Target, a bacterial BtpA/SgcQ family protein: MLAQRAVREARLLRDSGFDAIIVENMHDRPYIHGRQPPQTVAAMTRVAEEVATAIEIPLGVQVLSGGEREAIAIAQAVEAQFIRCENFVYAHVADEGLLAEAVAGSLLRYRREIGATDVRIMCDIRKKHASHAITGDLTIEDCAHTAEFCGADGLIVTGNFTGDATDPGDVERVSAAVGVPTWVGSGVEPSQLGTLFGHADALIVGSWIKEGGLWSNAPDPARCAEIVAEAERVRR

Starting binder, a 116-residue nanobody (VHH): EVKLVESGGGLVQPGGSLRLSCAASGSSLSFNWLGWYRQTPGKQRDLVADIDKDGDTFYGDSVKGRFTISRDNTKNTVYLQMNSLKPEDTAVYYCYGLDENPKAYWGQGTQVTVSS

Modelled complex:
Amino acid sequence: MLAQRAVREARLLRDSGFDAIIVENMHDRPYIHGRQPPQTVAAMTRVAEEVATAIEIPLGVQVLSGGEREAIAIAQAVEAQFIRCENFVYAHVADEGLLAEAVAGSLLRYRREIGATDVRIMCDIRKKHASHAITGDLTIEDCAHTAEFCGADGLIVTGNFTGDATDPGDVERVSAAVGVPTWVGSGVEPSQLGTLFGHADALIVGSWIKEGGLWSNAPDPARCAEIVAEAERVRR
Amino acid sequence: EVKLVESGGGLVQPGGSLRLSCAASGSSLSFNWLGWYRQTPGKQRDLVADIDKDGDTFYGDSVKGRFTISRDNTKNTVYLQMNSLKPEDTAVYYCYGLDENPKAYWGQGTQVTVSS
């Protein structure tokens, strides 16, 4: 069953020493941008609830693509702690088309409207799999400032594509520009932890911990243990 | 001192069977996860199968339906029954354990060779 598999994977990550889990609909590729179908919301809510019941560490929700309202609703229903939001400020051109409307204003109002004020919104800036030429006159610091000004609870810095290493210089510039936490959202491998933790408050590990390093595979227990052990060594 | 000791490797003809065993000794630690990896020369090790303390199993795609993992929690021992063996199953097989601390342990490896 999908829920049983998700719970098994979440327990593995918790047992390996990860600090938090994110549940997402990664296997729904190619993504539909915008309002997500009721069956997607229902399925993710069921999975997220089963995970939330099984583990004690913080839980985040991401609904791709552009399902930030759905993610907040799911997070409230299952008492998850945060969502990942890719379209908080500024327009851009993504692989699913023109994303003309940033969601900061409508998303924050929706969070308040449904009483989900404890759910944190962690926001990508210059999200991966997208062209950002429309905002080419802005620096990454400018984008970070705007996201914080608009009410982001934290910022996520990534590389250009899934699995691509994040530029440590970008992490440093974002971290210095804002008072909210800065997370790294792509390309995290054990060899990079020392450099990234110099400026990042948290690292999201996806592809590297998967069997063979392939994002579509199940988590590999030995890889999970290896990256947590390296994180402990570096942060000492 | 915790030690994982593998046994049961060897030479077998295609289509044959082997049963690997891995016993944990040296401590009364509980293992949340036990499993088997394999490595061919010049490649990274691959996850073959794992099993948690409740008996939930995972199998790599190349072995699903042919291999069966099991564990005996009273003996801290994990087993791998390998059926319908193929030449591409030839590798050094390593036992792996993750205890509740968490801390990871590896066995010394046992050679499995599938050849006519």
């Amino acid at each position: 069953m999908l829920a049983q598999r998700a719970v098994r994977e979440a327990r593995l990550l918790r047992d390996s020493g990860f600090d938090a889990i994110i549940v997402e609909n990664m296997h729904d590729r190619p993504y539909i941008h915008g309002r997500q179908p009721p069956q997607t919301v229902a399925a993710m809510t069921r999975v997220a609830e089963e995970v939330a019941t099984a583990i004690e560490i913080p839980l985040g929700v991401q609904v791709l693509s552009g399902g930030e309202r759905e993610a907040i609703a799911i997070a409230q229903a299952v008492e998850a702690q945060f969502i990942r939001c890719e379209n908080f400020v500024y327009a851009h051109v993504a692989d699913e088309g023109l994303l003309a409307e940033a969601v900061a204003g409508s998303l924050l109002r929706y969070r308040r409207e449904i009483g989900a004020t404890d759910v944190r919104i962690m926001c990508d800036i210059r999200k991966k799999h997208a062209s950002h030429a429309i905002t080419g006159d802005l620096t990454i610091e400018d984008c970070a400032h705007t996201a914080e000004f608009c009410g982001a609870d934290g910022l996520i810095v990534t590389g250009n594509f899934t699995g691509d290493a994040t530029d440590p210089g970008d992490v440093e510039r974002v971290s210095a520009a804002v008072g909210v936490p800065t997370w790294v959202g792509s390309g995290v491998e054990p060899s990079q932890l020392g450099t990234l933790f110099g400026h990042a408050d948290a690292l999201i590990v996806g592809s590297w911990i998967k069997e063979g390093g392939l994002w579509s595979n199940a988590p590999d227990p030995a890889r999970c243990a290896e990256i947590v052990a390296e994180a402990e060594r570096v942060r000492r | 001192e915790v030690k994982l000791v593998e046994s049961g490797g060897g030479l077998v003809q295609p289509g044959g069977s082997l049963r690997l065993s891995c016993a944990a000794s040296g401590s009364s630690l509980s293992f949340n996860w036990l499993g088997w990896y394999r490595q061919t020369p010049g490649k990274q090790r691959d996850l073959v199968a794992d099993i948690d303390k409740d008996g939930d199993t995972f199998y790599g795609d190349s072995v699903k339906g042919r291999f069966t993992i099991s564990r005996d929690n009273t003996k801290n021992t994990v087993y791998l029954q390998m059926n319908s063996l193929k030449p591409e199953d030839t590798a050094v097989y390593y036992c792996y354990g993750l205890d509740e601390n968490p801390k990871a342990y590896w066995g010394q490896g046992t050679q499995v060779t599938v050849s006519s």

The site centered on two helical stretches of the target, from Arg8 to Ser16 and from Pro221 to Glu226, with their neighboring loops. The binder's Trp33, in CDR1, lay against target Arg8, Arg11, Leu12 and Asp15 and hydrogen-bonded to Asp15. Its CDR2 residues Asp50 and Asp56 held target Arg8, while its Tyr37, Tyr96 and Trp106 gathered around target Ala222. Numbering is sequential along each chain and follows no antibody scheme.

All structures and binding effects were computed rather than measured. Each variant was built on, and compared with, the best design so far, called the template.

## Variant 1: Tyr96Phe

The predicted effect of Tyr96Phe on binding was strongly favorable. In CDR3, the tyrosine had touched target Pro221 and Ala222 and hydrogen-bonded to the Pro221 backbone. Phenylalanine kept both contacts without the bond, and binder Asp50 also reached Pro221. This largely nonpolar patch may not have repaid the cost of burying a hydroxyl. The variant became the template.

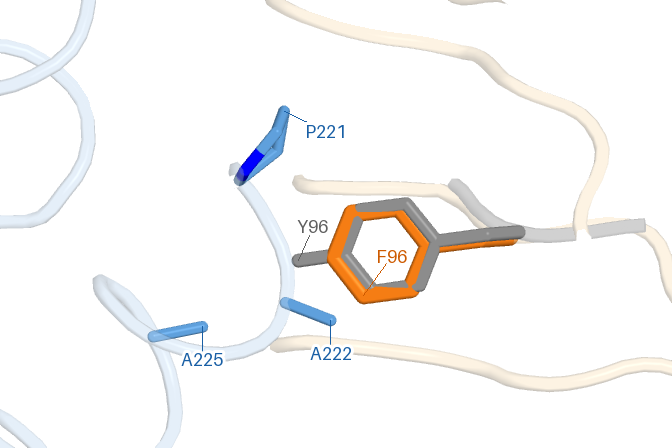
Tyr96Phe beside target Pro221, Ala222 and Ala225, with the old side chain in gray, the new one in orange and target residues in blue. These views use one predicted model apiece and draw its polar contacts as dashes; the text follows the consensus of the predictions, so the two can differ.

## Variant 2: Asp50Gln/Ile51Gln/Phe96Ile

The modelled interaction of Asp50Gln/Ile51Gln/Phe96Ile kept about the strength of the template, which stayed in place. Gln50 traded a salt bridge with target Arg8 for a hydrogen bond to its backbone, Gln51 made no lasting contact, and Ile96 kept target Pro221 but lost Ala222. The binder shifted, bringing its Trp33 and Tyr37 against Pro221, which perhaps offset losses such as the Trp33 bond to target Asp15.

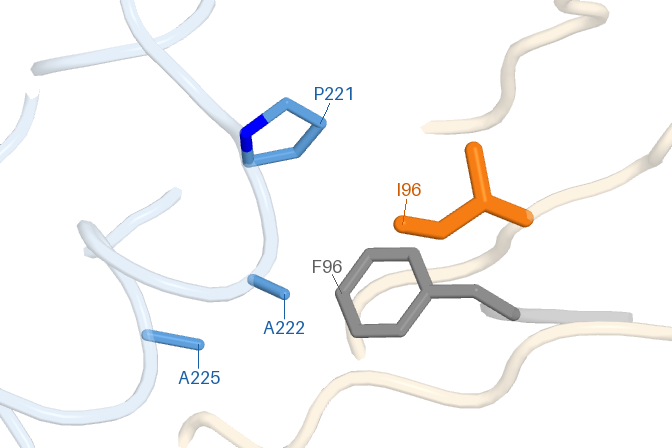
Phe96Ile beside target Pro221, Ala222 and Ala225.

## Variant 3: Leu98Ile

With Leu98Ile, predicted target binding was diminished. This CDR3 side chain left target Ser16 for Pro221 and Ala225. Those nonpolar partners look suitable for isoleucine, so the contacts did not readily explain the loss.

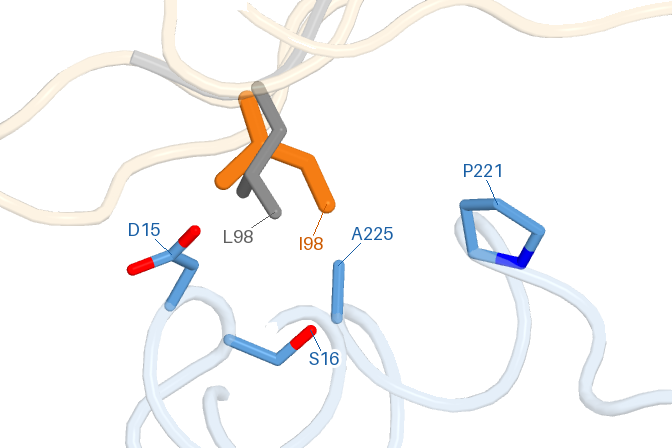
Leu98Ile with target Asp15, Ser16, Pro221 and Ala225.

## Variant 4: Trp33Gly/Asp52Tyr/Phe58Val

For Trp33Gly/Asp52Tyr/Phe58Val, the prediction was that binding went sharply down. The binder could not be placed reliably, leaving no new contacts to interpret. Glycine removed the ring that had covered target Arg8, Leu12 and Asp15, a plausible cause, although either CDR2 substitution could have contributed.

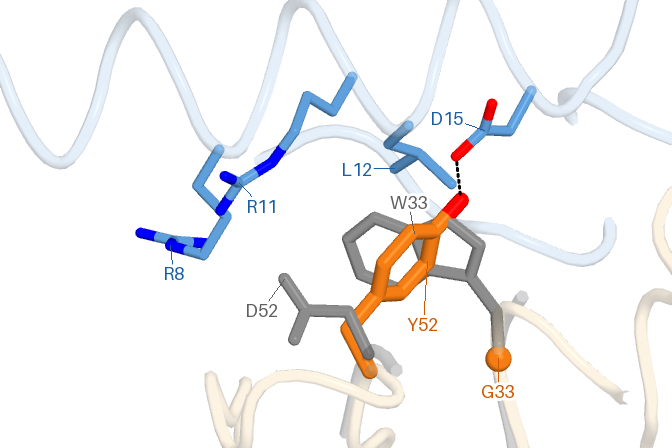
Trp33Gly/Asp52Tyr with target Arg8, Arg11, Leu12 and Asp15.

## Variant 5: Trp33Tyr/Asp56Trp/Thr57Asp

Predicted affinity for Trp33Tyr/Asp56Trp/Thr57Asp fell steeply. Tyr33 lost contact with target Arg8 and hydrogen-bonded to the Leu12 backbone instead of Asp15. Position 56 gave up its backbone hydrogen bond to Arg8 and met target Gln4, while position 57 still only grazed Arg8. Loosening two holds on that arginine may have been the cost.

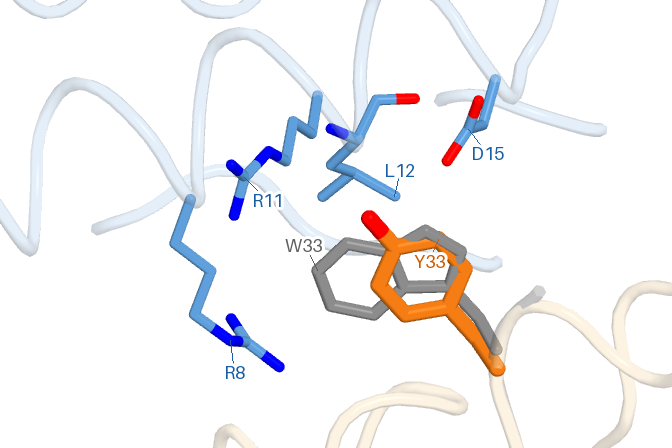
Trp33Tyr with target Arg8, Arg11, Leu12 and Asp15.

## Variant 6: Leu29Ile/Phe96Tyr/Asn101Asp

Once the binder acquired Leu29Ile/Phe96Tyr/Asn101Asp, the complex was expected to be much less stable. Positions 29 and 101 had no persistent target contact before or after. Tyr96 restored the bond to the target Pro221 backbone, and binder Asp50 lost Pro221. This mirrored the first variant, making the returning hydroxyl the likeliest cause.

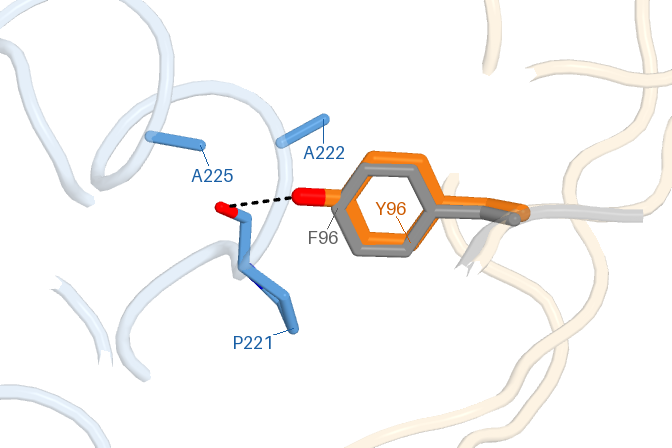
Phe96Tyr beside target Pro221, Ala222 and Ala225.

## Variant 7: Pro102Ser/Ala104Leu

The computed effect of Pro102Ser/Ala104Leu on binding was favorable. In CDR3, Ser102 stayed against target Ser16 and added hydrogen bonds to the backbone of Asp15 and Gly17. Leu104 covered target Ala222 and Ala225, where alanine had hardly reached Ala225. Binder Arg45 also gained a salt bridge with target Glu226. Either substitution could have helped, and both entered the template.

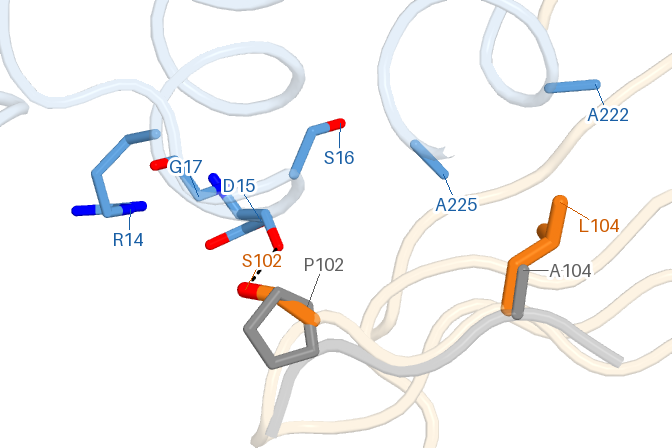
Pro102Ser/Ala104Leu with target Asp15, Ser16, Gly17, Ala222 and Ala225.

## Variant 8: Trp33Asn/Phe58Tyr/Phe96Tyr

The modelled interaction of Trp33Asn/Phe58Tyr/Phe96Tyr lost much strength against the template. The small, polar Asn33 only brushed target Arg8 and Leu12, and Tyr96 brought back the disfavored hydroxyl. Both probably hurt, despite a new hydrogen bond from Tyr58 to target Glu211 and a salt bridge from binder Asp54 to target Arg11.

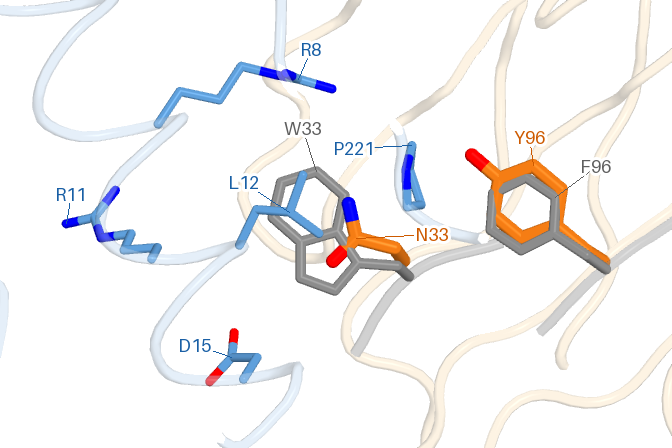
Trp33Asn/Phe96Tyr with target Arg8, Arg11, Leu12, Asp15 and Pro221.

## Variant 9: Asn32Tyr/Ile51Tyr/Asp56Tyr

With Asn32Tyr/Ile51Tyr/Asp56Tyr, predicted binding was greatly diminished. Tyr32 touched target Asp15 as asparagine had, and Tyr51 found no stable partner on the target. Tyr56 hydrogen-bonded to target Arg11, but the backbone bond to Arg8 disappeared. Removing an acid near Arg8 may have mattered, as may the bulk of three new rings.

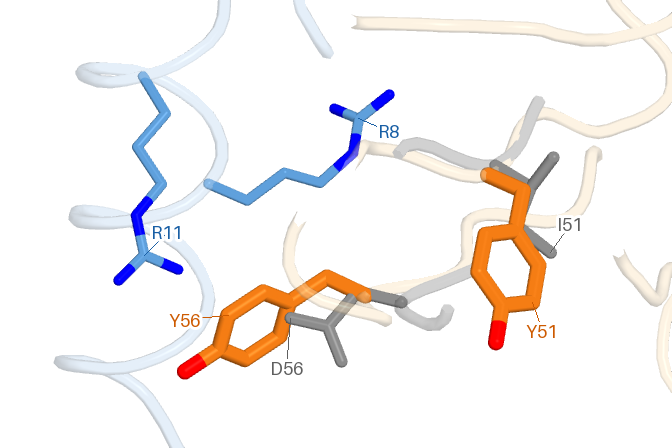
Ile51Tyr/Asp56Tyr with target Arg8 and Arg11.

## Variant 10: Thr57Asp/Phe58Gly/Leu98Ile

For Thr57Asp/Phe58Gly/Leu98Ile, the prediction was that binding went up. Asp57 and Gly58 only skimmed target Arg8, and the Phe58 contact with target Ala218 was gone. However, binder Asp56 now formed a salt bridge with Arg8, perhaps because glycine gave CDR2 room to adjust. Ile98 again moved to target Pro221 and Ala225, and binder Leu104 reached target Glu226.

Since Leu98Ile alone had been unfavorable, the gain probably came from CDR2, or from isoleucine fitting better in the altered CDR3. All three substitutions were carried forward.

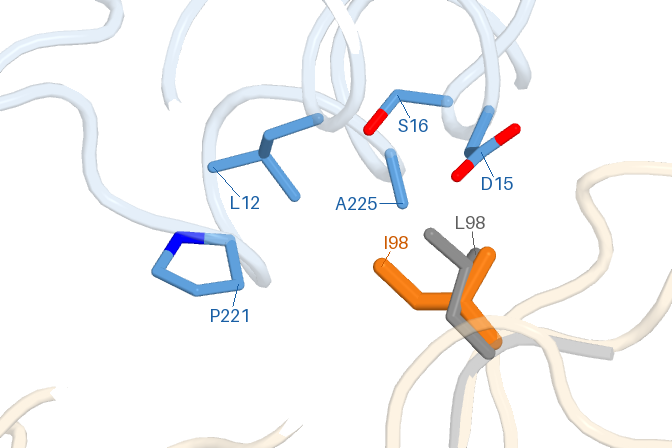
Leu98Ile with target Leu12, Asp15, Ser16, Pro221 and Ala225.

## Variant 11: Trp33Phe/Asp99Ser

Predicted affinity for Trp33Phe/Asp99Ser dropped sharply. Phe33 still met target Arg11, Leu12 and Asp15, but it missed Arg8 and lacked the indole NH to bond with Asp15. Binder Ser102 also lost its bond to target Gly17. Position 99 remained marginal to the interface, so the ring change was the more likely cause.

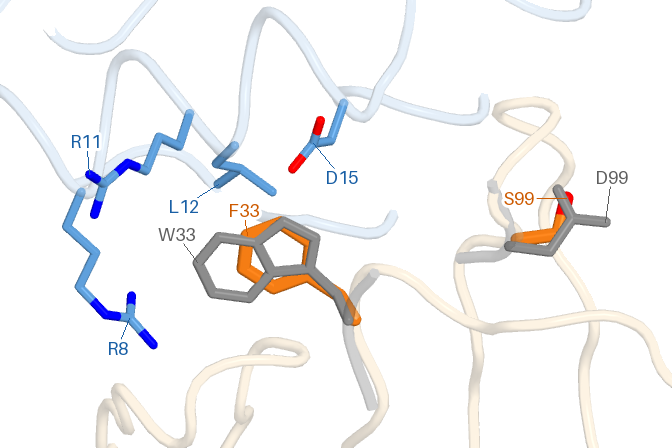
Trp33Phe/Asp99Ser with target Arg8, Arg11, Leu12 and Asp15.

## Variant 12: Ser102Pro

With Ser102Pro in the binder, the complex was expected to be about as stable as before. Proline kept the contact with target Ser16 but gave up the bonds to the Asp15 and Gly17 backbone. Those bonds apparently added little, suggesting that Leu104 had supplied most of the gain in variant 7. The template retained serine.

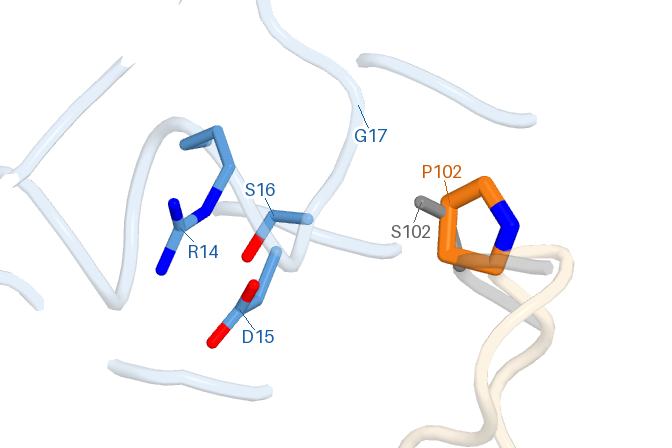
Ser102Pro beside target Arg14, Asp15, Ser16 and Gly17.

## Variant 13: Ile98Asn

The predicted effect of Ile98Asn on binding was detrimental. Asparagine left target Pro221 and Ala225 and scarcely reached Asp15 and Ser16. The salt bridge from binder Arg45 to target Glu226 was also lost. Position 98 seemed better served by a nonpolar side chain large enough to rest on the target.

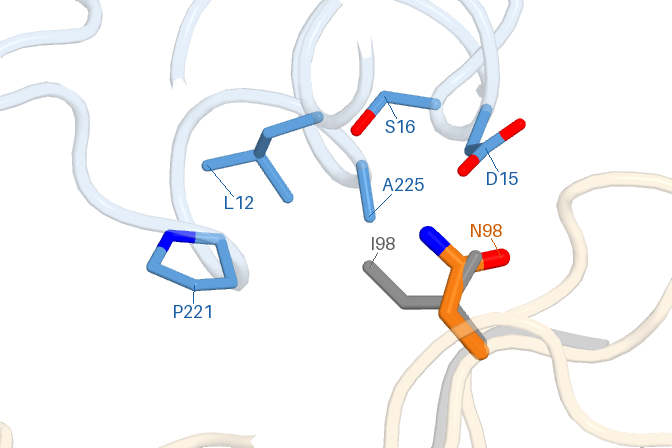
Ile98Asn with target Leu12, Asp15, Ser16, Pro221 and Ala225.

## Variant 14: Trp33Leu/Asp50Asn

The computed interaction of Trp33Leu/Asp50Asn was far weaker than the template's. Leu33 abandoned the target's Arg8 helix for Pro221, and the uncharged Asn50 lost both the salt bridge and the backbone hydrogen bond to Arg8. Binder Asp56 lost its backbone bond to Arg8 too. Both substitutions removed contacts with the same helix, so their shares could not be separated.

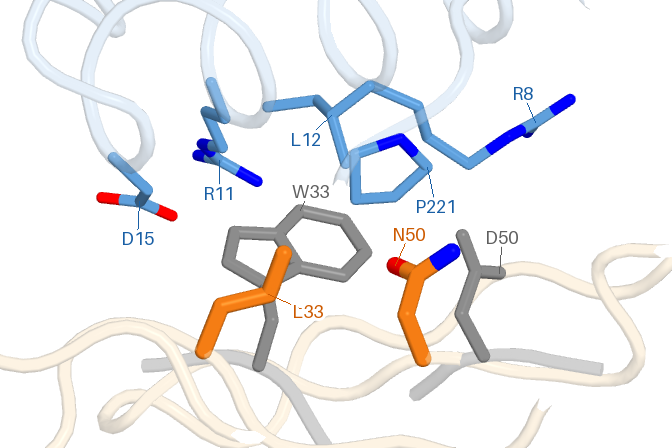
Trp33Leu/Asp50Asn with target Arg8, Arg11, Leu12, Asp15 and Pro221.

## Variant 15: Ile98Val/Ser102Tyr

With Ile98Val/Ser102Tyr, modelled binding was severely diminished. The shorter Val98 lost target Pro221 and only grazed Ala225. Tyr102 spread over target Asp15, Ser16 and Gly17, while binder Trp33 lost hold of Asp15 and Arg11. The tyrosine may have crowded the tryptophan away, and a new salt bridge from binder Lys53 to Asp15 did not compensate.

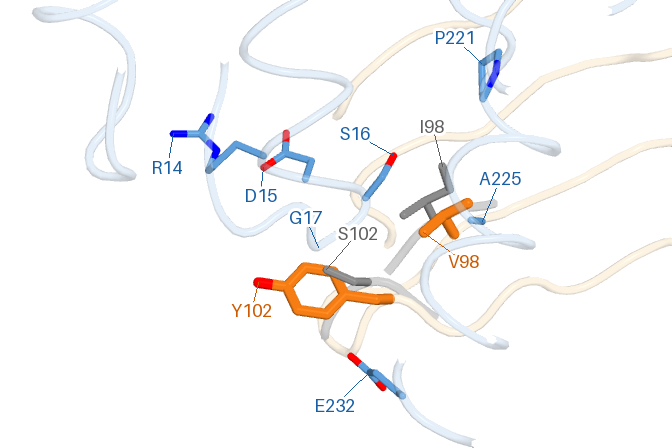
Ile98Val/Ser102Tyr with target Asp15, Ser16, Gly17, Pro221 and Ala225.

## Variant 16: Asp50Glu/Ser102Asp

For Asp50Glu/Ser102Asp, the prediction was that binding went far down. No trustworthy placement of the binder emerged, so any explanation is tentative. The longer Glu50 may have fitted target Arg8 poorly, or Asp102 may have been repelled by target Asp15 and nearby backbone carbonyls.

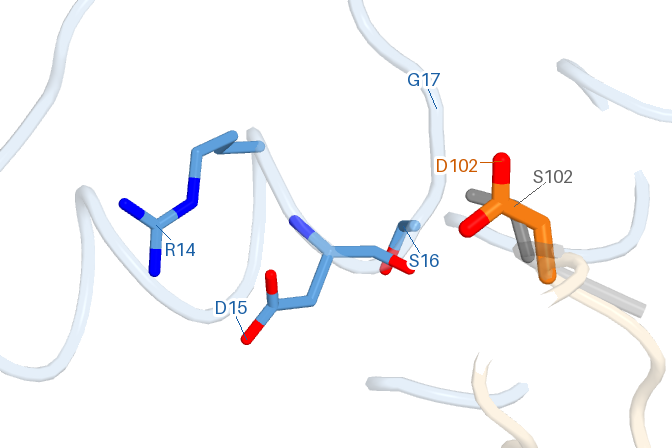
Ser102Asp beside target Arg14, Asp15, Ser16 and Gly17.

## The resulting design

The best design overall was variant 10: EVKLVESGGGLVQPGGSLRLSCAASGSSLSFNWLGWYRQTPGKQRDLVADIDKDGDDGYGDSVKGRFTISRDNTKNTVYLQMNSLKPEDTAVYYCFGIDENSKLYWGQGTQVTVSS

It carried Thr57Asp/Phe58Gly/Tyr96Phe/Leu98Ile/Pro102Ser/Ala104Leu. Its interface was modelled with confidence, and its predicted binding was far better than that of the starting nanobody.

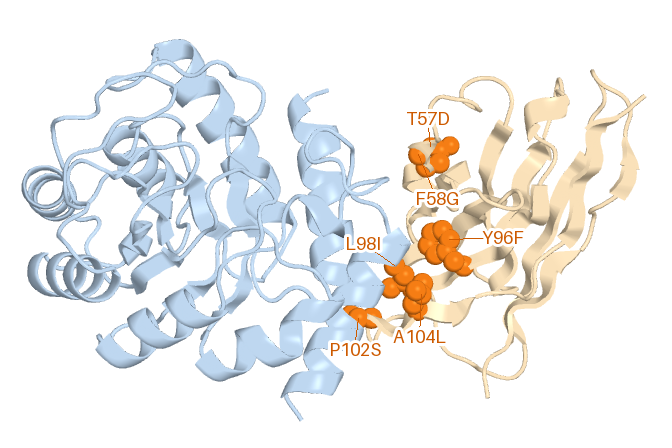
The whole final complex, with the target in pale blue, the binder in pale orange and side chains that differ from the start as orange spheres.

## What the predictions favored

On the target's Arg8 helix, the predictions favored tryptophan at binder position 33, combining broad coverage with a hydrogen bond to target Asp15, and aspartates at 50 and 56 to pair with target Arg8. Every variant replacing Trp33 or Asp56 fared far worse, though each carried other substitutions. The ring at binder position 58 appeared dispensable.

Around target Pro221, Ala222 and Ala225, they favored nonpolar binder side chains: phenylalanine at 96, leucine at 104 and, depending on context, isoleucine or leucine at 98. The framework supported these, with Tyr37 bonding to target Asp220 and Arg45 pairing with target Glu226. Binder position 102 accepted serine or proline.

The predictions argued against tyrosine at 96 and a small polar residue at 98 and, less directly, against a bulky or acidic residue at 102. Extra hydrogen bonds elsewhere were a poor exchange for good coverage of the two helices and a firm hold on target Arg8.